The target is the PqaA protein from Enterobacterales.

Target sequence: MKSLRIVPNTSHYSIKQITEESLVTFINRFQDKKTLPQVFGIIQHNLLTVYFSEEPIKVVRWTATNPNARDFRYACGIRYHPLTIDIPANNRVNITLNEPVTGWEATYIEATFDDGYVATTQVYITPDDKYAQTAPPSVNTACQTLPGRGLGENDIADGA

Starting binder sequence: QKYDNTIIVKDGRLTINVLREGEPVPTLQIALDVDADIDYSEDDAYFEDIKDDISALARRLLAQ

Folding the sequences together gives this model.
């Protein structure tokens, strides 16, 4: 019995809470002899089709953008933004992913089920045929795990 | 019924494996892909506390 969940915008505190919630709902289904809901995406260029093995009670499209680099790490100042979308008919939804003129967008789909169980697709990045034009700088100050955060500012580090 | 669990953090993924005692294959496997630049190395005491709390919860839930 296996489960996957993408966890957006995570601090150390949020990871513990989300992990405990996922563990409770997962173990409850196991003890009740229930199957896990599956959330499965197929992508063709910018068209994402998502299939659900059970009817979800909530579906959320999560998106983040980076105009400067194909990098979606939290420490780089990247934040995912939710959009609740209509519950799919026939346990299927078609989503056209945005292809920004400048930079990249990351998208994934999150489904919540009637017992609180949460599962997601993987992350999809668009455009899928665009490559970085320059090598990373010899000193990577734009995206660090230090308190400077790299919140979209290219050369500012907040050491406080 | 006795269960062991292991918690592995690697490459941005937190994985919880739950095994029946003496069995080599996990009965349960939960993976969370964390979209954050978090180092789950063994030198990070905060992440070790998270592992302990999650492990204790898993044992408590499975003991019922």
């Amino acid at each position: 019995m296996k489960s996957l969940r993408i966890v957006p915008n995570t601090s150390h505190y949020s990871i513990k809470q989300i992990t405990e919630e996922s563990l409770v709902t997962f173990i409850n289904r196991f003890q009740d002899k229930k199957t896990l809901p599956q959330v499965f995406g197929i992508i063709q260029h910018n068209l994402l089709t998502v299939y659900f093995s059970e009817e979800p009670i909530k579906v959320v499209r999560w998106t983040a953008t980076n105009p400067n680099a194909r990098d979606f790490r939290y420490a780089c100042g990247i934040r995912y933004h939710p959009l609740t979308i209509d519950i799919p008919a026939n346990n299927r939804v078609n989503i056209t992913l945005n292809e920004p003129v400048t930079g990249w967008e990351a998208t994934y789909i999150e489904a919540t089920f009637d017992d609180g169980y949460v599962a997601t697709t993987q992350v999809y990045i668009t455009p899928d045929d665009k490559y970085a034009q320059t090598a990373p700088p010899s000193v990577n100050t734009a995206c660090q795990t230090l308190p400077g955060r790299g919140l979209g500012e290219n050369d500012i580090a907040d050491g406080a | 019924q006795k269960y062991d669990n292991t918690i592995i953090v690697k490459d941005g993924r937190l994985t919880i494996n739950v095994l029946r005692e003496g069995e080599p294959v996990p009965t349960l496997q939960i993976a969370l892909d964390v979209d954050a630049d978090i180092d789950y190395s063994e030198d990070d005491a905060y992440f070790e506390d998270i592992k302990d709390d999650i492990s204790a919860l898993a044992r408590r839930l499975l003991a019922q």

All structures and effects described here are model predictions, and none has been checked by experiment.

## Design 1: positions 30 and 47

Changing I to D at position 30 and F to S at position 47 gives a design that ranks far lower than the starting binder, which remains the reference. In that binder, strand residue I30 rests against the target's L23 and F26, and helix residue F47 against its H12. The variant has no reliably predicted placement. Replacing hydrophobic side chains with a charge and a small hydroxyl plausibly undermines the packing, though either change could be responsible.

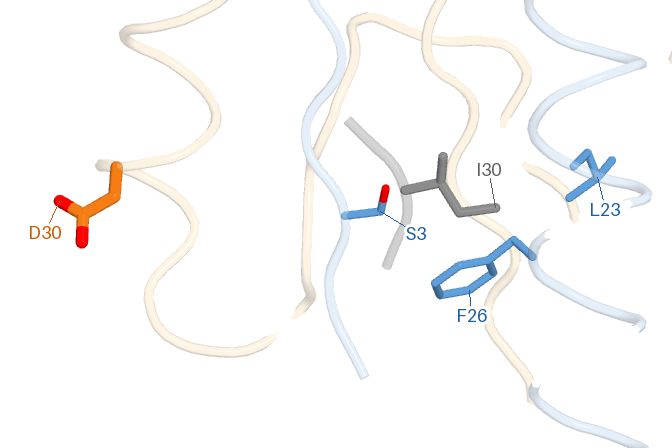
I to D at position 30, with the variant laid onto the earlier pose near target S3, L23 and F26; the old side chain is gray, the new one orange and target residues blue. In every panel, a dashed line is a polar contact in that particular model; the text counts only contacts that most of the models share.

## Design 2: position 43

With D to E at position 43, the design ranks higher and becomes the reference. D43, in the binder's helix, has no consistent contact, while the longer E43 just reaches target T10. Binder D37 also gains a salt bridge to target R70, so the benefit may be indirect.

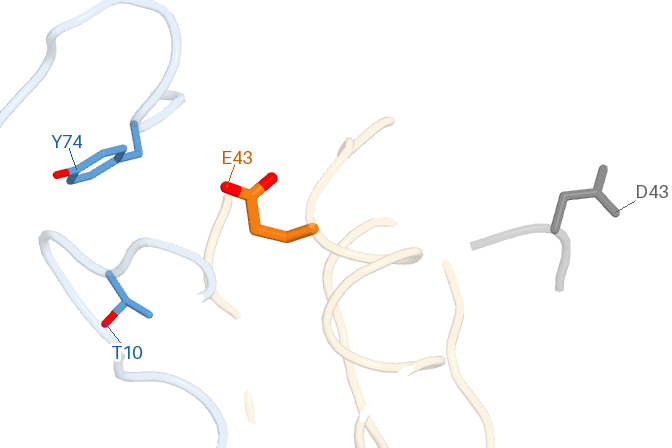
D to E at position 43 near target T10 and Y74, with the old binder laid onto the new pose.

## Design 3: position 36

A to L at position 36 leaves the ranking about level, and the reference stays. The backbone of this binder loop residue originally hydrogen-bonds to target R149, whereas leucine lies against target T10 and S11. The binder shifts, gaining contact with target Y74 but losing that of its V18 with target F26 and F30. These gains and losses may cancel.

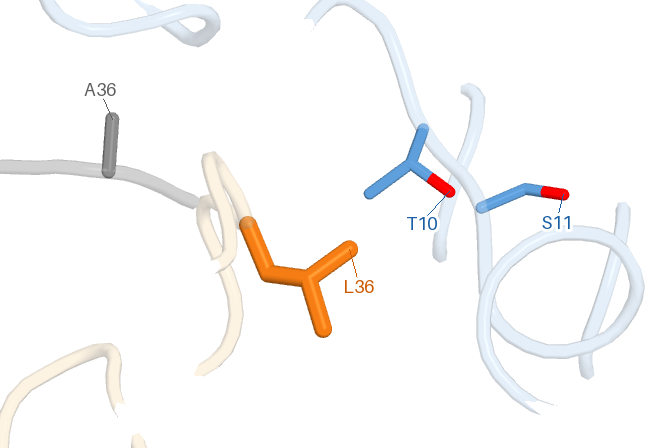
A to L at position 36 near target T10 and S11, with the old binder laid onto the new pose.

## Design 4: positions 3 and 54

This design combines Y to F at position 3 with I to L at position 54, and it ranks lower. The binder's loop residue 3 still meets target F30, and its helix residue 54 still meets target T19 and E20. The pose moves, however, and binder L32 loses target I18. Even conservative substitutions can apparently disturb the fit, and neither is kept.

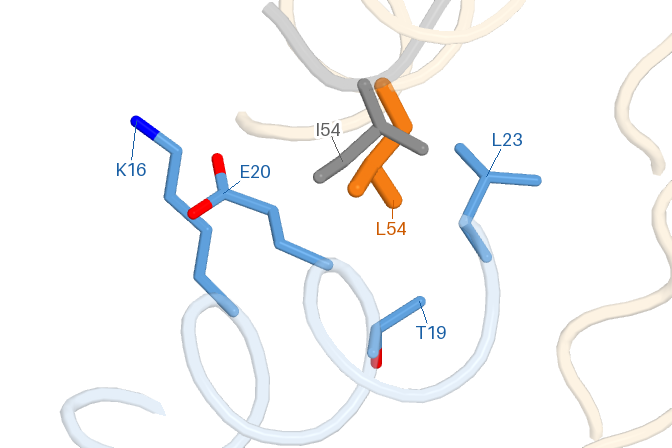
I to L at position 54, with target K16, T19, E20 and L23.

## Design 5: positions 8 and 31

I to R at position 8, together with A to V at position 31, ranks below the reference. Binder strand position 8 makes no lasting target contact either way. V31 keeps alanine's backbone hydrogen bonds to target S3 and R5, the pairing that joins the two proteins' strands, and adds contact with target L4. Meanwhile the binder shifts and its V18 leaves target F26 and F30. That loss may outweigh the added packing, but it cannot be traced to one change.

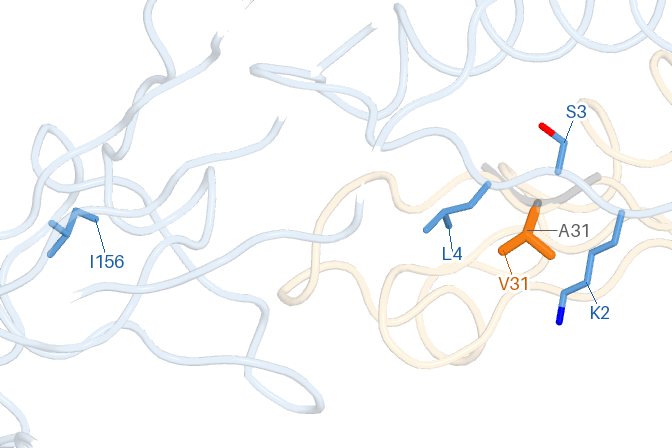
A to V at position 31, with target K2, S3, L4 and I156.

## Design 6: positions 8 and 61

The ranking falls far lower with I to H at position 8 and L to H at position 61. Position 8 again stays off the target. H61, near the end of the binder's helix, retains leucine's contacts with target V24 and I27 and its backbone hydrogen bond to target Q31. The pose shifts, costing binder V18 its aromatic partners and binder D37 its salt bridge. Histidine may be too polar for the patch at V24 and I27, or I8 may support the binder's own fold.

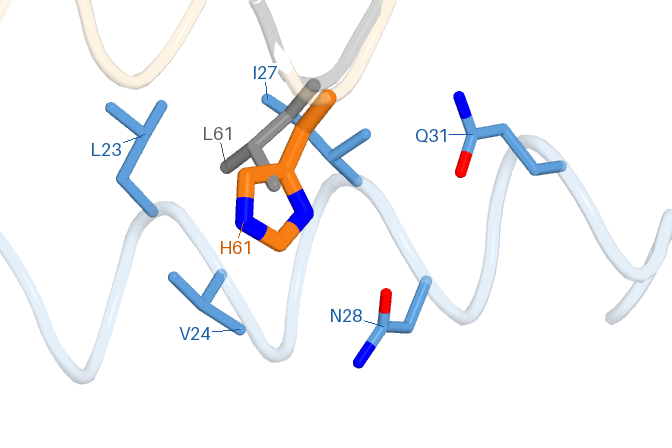
L to H at position 61, with target L23, V24, I27, N28 and Q31.

## Design 7: positions 28 and 46

Changing L to M at position 28 and Y to W at position 46 yields roughly the same rank, so neither is carried forward. On the binder's strand, M28 keeps target F26 and F30 but gives up leucine's contacts with target M1 and L36. In the helix, W46 meets target H12 and I15 as tyrosine does. Both changes preserve the side chain's character, which may explain the tolerance. Binder V18 loses its contacts in this shifted pose too, so that loss alone does not dictate a lower rank.

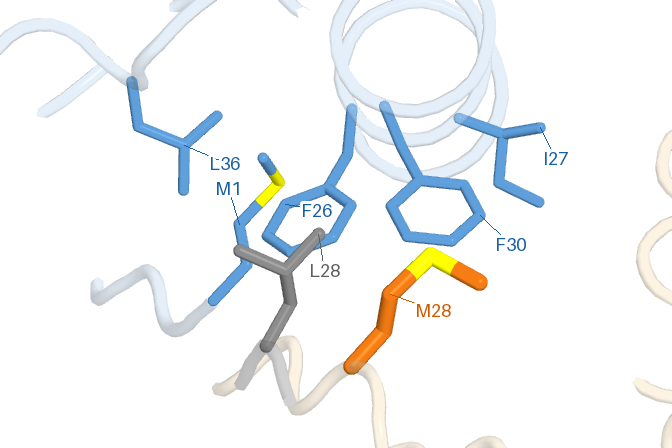
L to M at position 28, with target M1, F26, I27, F30 and L36.

## Design 8: position 42

A single change, E to S at position 42, ranks lower. E42 in the binder's helix only grazes target A75, and serine has no regular partner. Elsewhere, binder D35 gains contact with target Y74, while the salt bridge from binder D37 to target R70 disappears. The glutamate's own contact seems too faint to explain the drop, which suggests an indirect role.

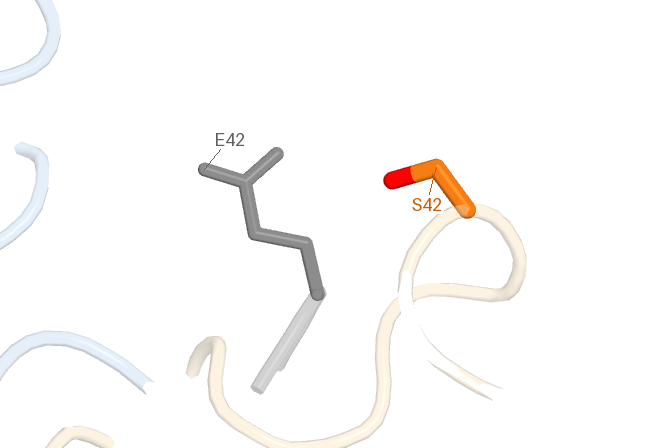
E to S at position 42, with the old binder laid onto the new pose and no target residue close enough to draw.

## Design 9: positions 34 and 38

With V to P at position 34 and I to V at position 38, the design ranks far higher and takes over as the reference. Both lie in the loop between the binder's pairing strand and its helix. V34 touches target T10, whereas P34 settles against target F72 and V123. V38 keeps isoleucine's contact with target R73 and adds D71.

The strand pairing also slides by two residues. Binder Q29 now bonds to target S3 and R5 instead of M1 and S3, and binder P26 moves onto target F26 and F30. Proline restricts the backbone and offers a nonpolar ring, so it may stabilize this arrangement, but its contribution cannot be separated from valine's.

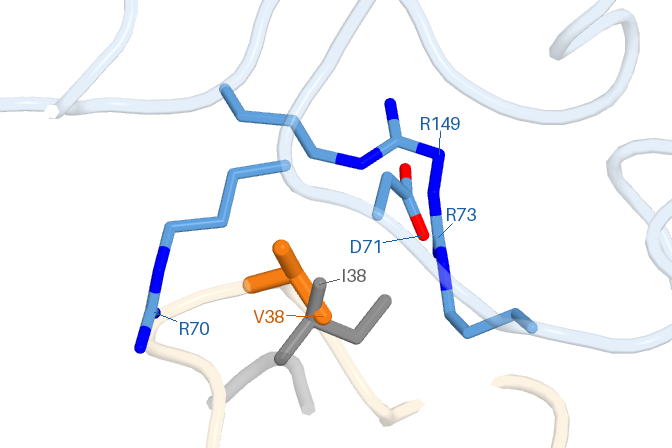
I to V at position 38 near target R70, D71, R73 and R149, with the old binder laid onto the new pose.

## Design 10: positions 47 and 57

F to I at position 47 plus L to K at position 57, both in the binder's helix, ranks lower than the new reference. F47 reaches target I15, but the smaller isoleucine does not. K57 keeps leucine's neighbors, target E20 and L23, without forming a salt bridge to the glutamate. Binder I50 also loses target T19. Poorer hydrophobic coverage of the target helix is a likely cause, from either change or both.

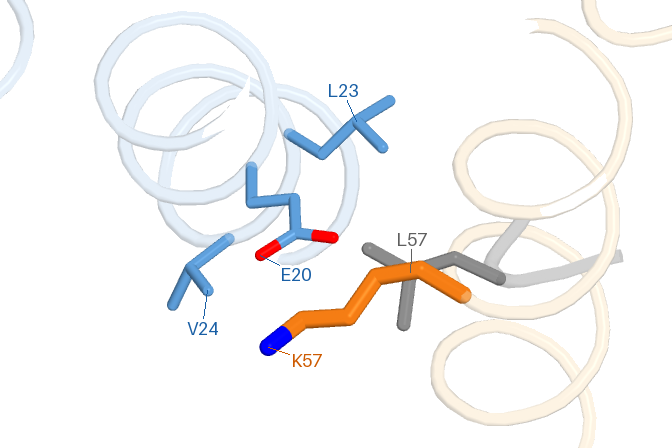
L to K at position 57, with target E20, L23 and V24.

## Design 11: positions 18 and 29

Pairing V to A at position 18 with Q to F at position 29 sends the design far lower in the ranking. In the reference, binder V18 sits against target F26 and F30, while Q29 on the neighboring strand pairs with target S3 and R5 and touches L4. The variant adopts a different pose, in which neither position holds a contact. Alanine may be too small for the aromatic patch, or phenylalanine may disrupt the strand's fit.

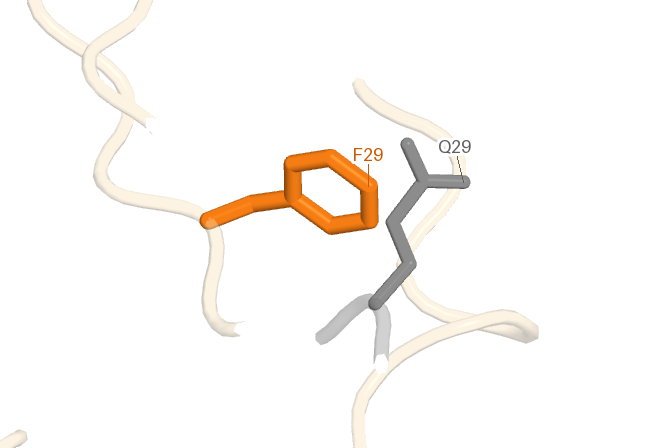
Q to F at position 29, with the old binder laid onto the new pose and no target residue close enough to draw.

## Design 12: positions 31 and 50

Here the changes are A to P at position 31 and I to T at position 50, and the design ranks far lower. Binder A31 forms backbone hydrogen bonds with target R5 and V7. Proline, which has no amide hydrogen to donate, loses that pairing and merely touches target L4 and I6. In the binder's helix, I50 covers target I15, K16 and T19, but threonine keeps only K16. The strand and helix contacts are eroded together, and either loss could account for the result.

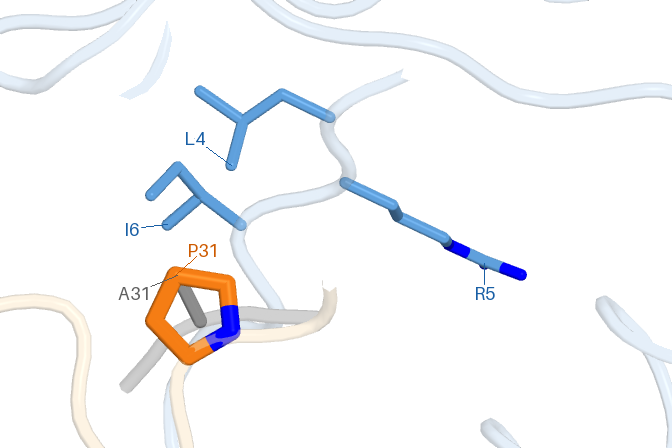
A to P at position 31, with target L4, R5 and I6.

## Design 13: positions 36 and 38

The rank is essentially unchanged by A to L at position 36 and V to K at position 38, and the reference stands. In this pose, binder position 36 has no persistent contact as either residue. K38 retains valine's contacts with target D71 and R73 and adds a hydrogen bond to the backbone of target R70. This part of the loop appears permissive, and the extra bond brings no evident gain.

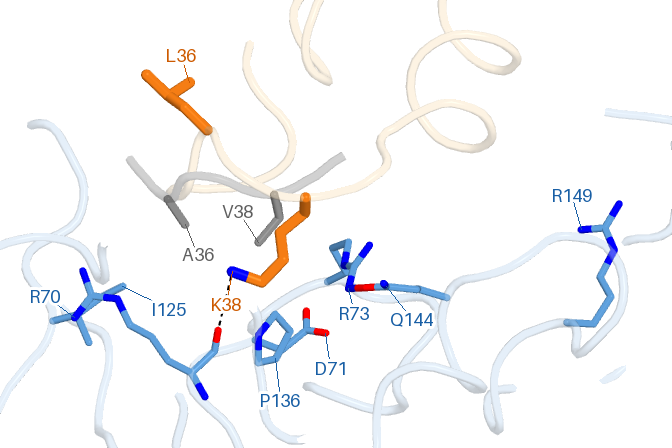
V to K at position 38 and A to L at position 36, with target R70, D71, R73, I125, P136, Q144 and R149.

## Design 14: positions 26 and 33

P to A at position 26, combined with D to G at position 33, ranks higher, making this design the reference. On the binder's strand, alanine keeps proline's contacts with target F26 and F30. In the loop, G33 brushes target I6 as aspartate does, and now V123 as well. Neighboring binder P34 gains target I125, although that also happens in design 13 without a rise in rank. Alanine may suit the strand better, or glycine may ease the turn into P34.

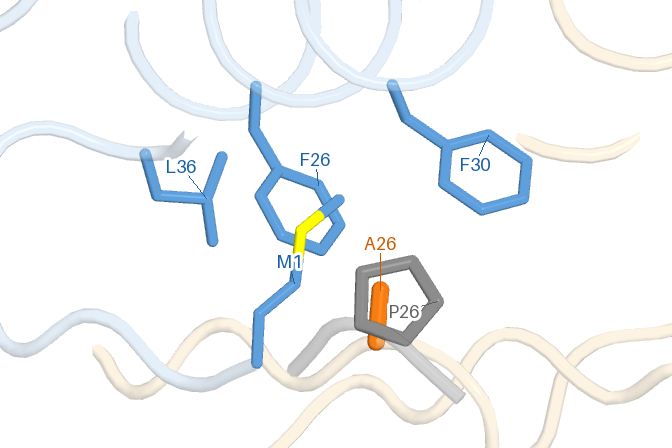
P to A at position 26, with target M1, F26, F30 and L36.

## Design 15: positions 26 and 30

With A to V at position 26 and I to T at position 30, the design ranks about even with the reference and is not kept. Binder V26 meets the same target F26 and F30. Binder I30 now lies against target R5, and threonine only skims R5, V7 and T19. Both replacements are branched residues well suited to strands, which may be why they are accommodated.

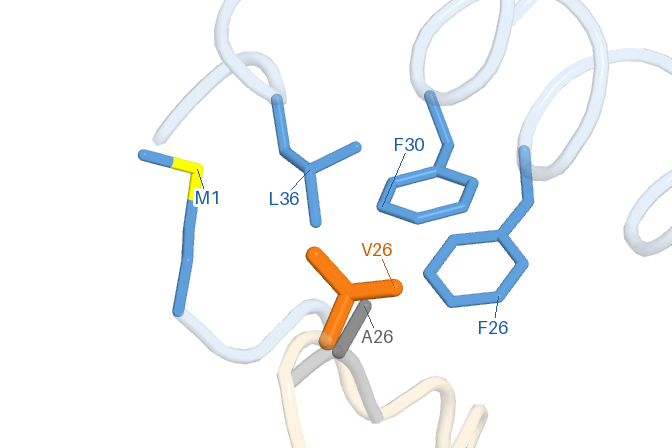
A to V at position 26, with target M1, F26, F30 and L36.

## Design 16: positions 32 and 57

Changing L to Y at both position 32 and position 57 moves the design neither clearly higher nor lower, so the leucines stay. In the binder's loop, Y32 keeps target V7 and I15, reaches Y74 and T10, and hydrogen-bonds to the T10 backbone. In the helix, Y57 keeps target E20 and trades L23 for V24. Binder Y46 and I50 lose target S11 and T19 respectively, perhaps offsetting what the larger rings add.

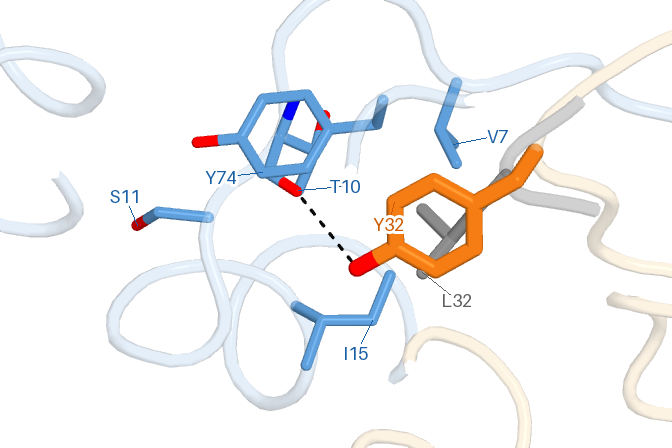
L to Y at position 32, with target V7, T10, S11, I15 and Y74.

## Design 17: position 42

E to A at position 42 ranks far lower on its own. The glutamate's light touch on target A75 is gone, and the binder takes a different pose. Since serine also lowers the rank here, the length or charge of E42 seems to matter, possibly for the shape of the binder's helix and adjoining loop. Its direct contacts do not explain an effect this large.

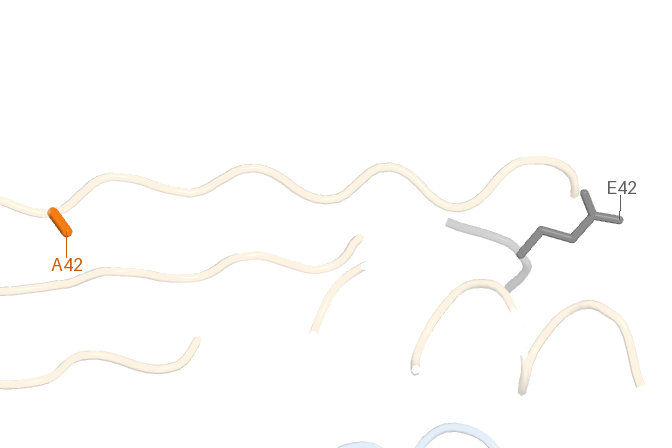
E to A at position 42, with the old binder laid onto the new pose and no target residue close enough to draw.

## Design 18: position 30

I to M at position 30 ranks about the same as the reference, which is retained. Methionine keeps the binder strand's contact with target R5 and extends to target I18, T19 and S22. Its flexibility may offset the additional packing. Together with the threonine variant, this suggests that the position accepts uncharged side chains of quite different sizes in this pose.

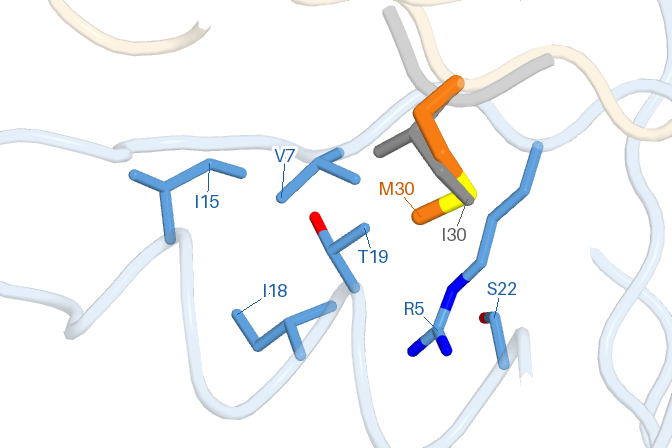
I to M at position 30, with target R5, V7, I15, I18, T19 and S22.

## The overall best design

Design 14 is the best overall, ranking far higher than the starting binder with a confidently predicted interface. It carries P to A at position 26, D to G at position 33, V to P at position 34, I to V at position 38 and D to E at position 43.

Final binder sequence: QKYDNTIIVKDGRLTINVLREGEPVATLQIALGPDADVDYSEEDAYFEDIKDDISALARRLLAQ

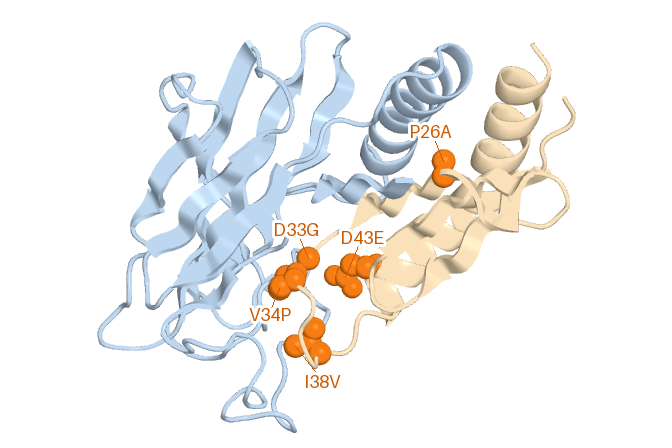
The whole final complex, with the target pale blue, the binder pale orange and side chains that differ from the start as orange spheres.

## What the target wants from a binder

The predictions favor a binder strand that pairs with the target's first strand, with binder V25, T27, Q29 and A31 bonding to the backbone from target M1 to V7. Beside it, binder Y3, V18, V25 and A26 cover the aromatic patch at target F26 and F30, where modest nonpolar side chains serve well at position 26.

They also favor a hydrophobic helix face along the target's I15 to F30, supplied by binder F47, I50, I54, L57, A58, L61 and L62, with binder D53 forming a salt bridge to target K16. In the connecting loop, the preferred combination has G33, P34 against target F72, V123 and I125, and V38 by target D71 and R73. Glutamate is favored at binder positions 42 and 43 despite their limited contacts.

The clearest thing to avoid is replacing binder E42 with a small neutral residue. Proline at position 31, alanine at 18, phenylalanine at 29, aspartate at 30 and smaller or more polar residues on the helix face all appear in lower-ranking designs, though only alongside another change. Larger side chains at binder positions 30, 32, 36 and 38 are tolerated, but the predictions show no reward for the contacts they add.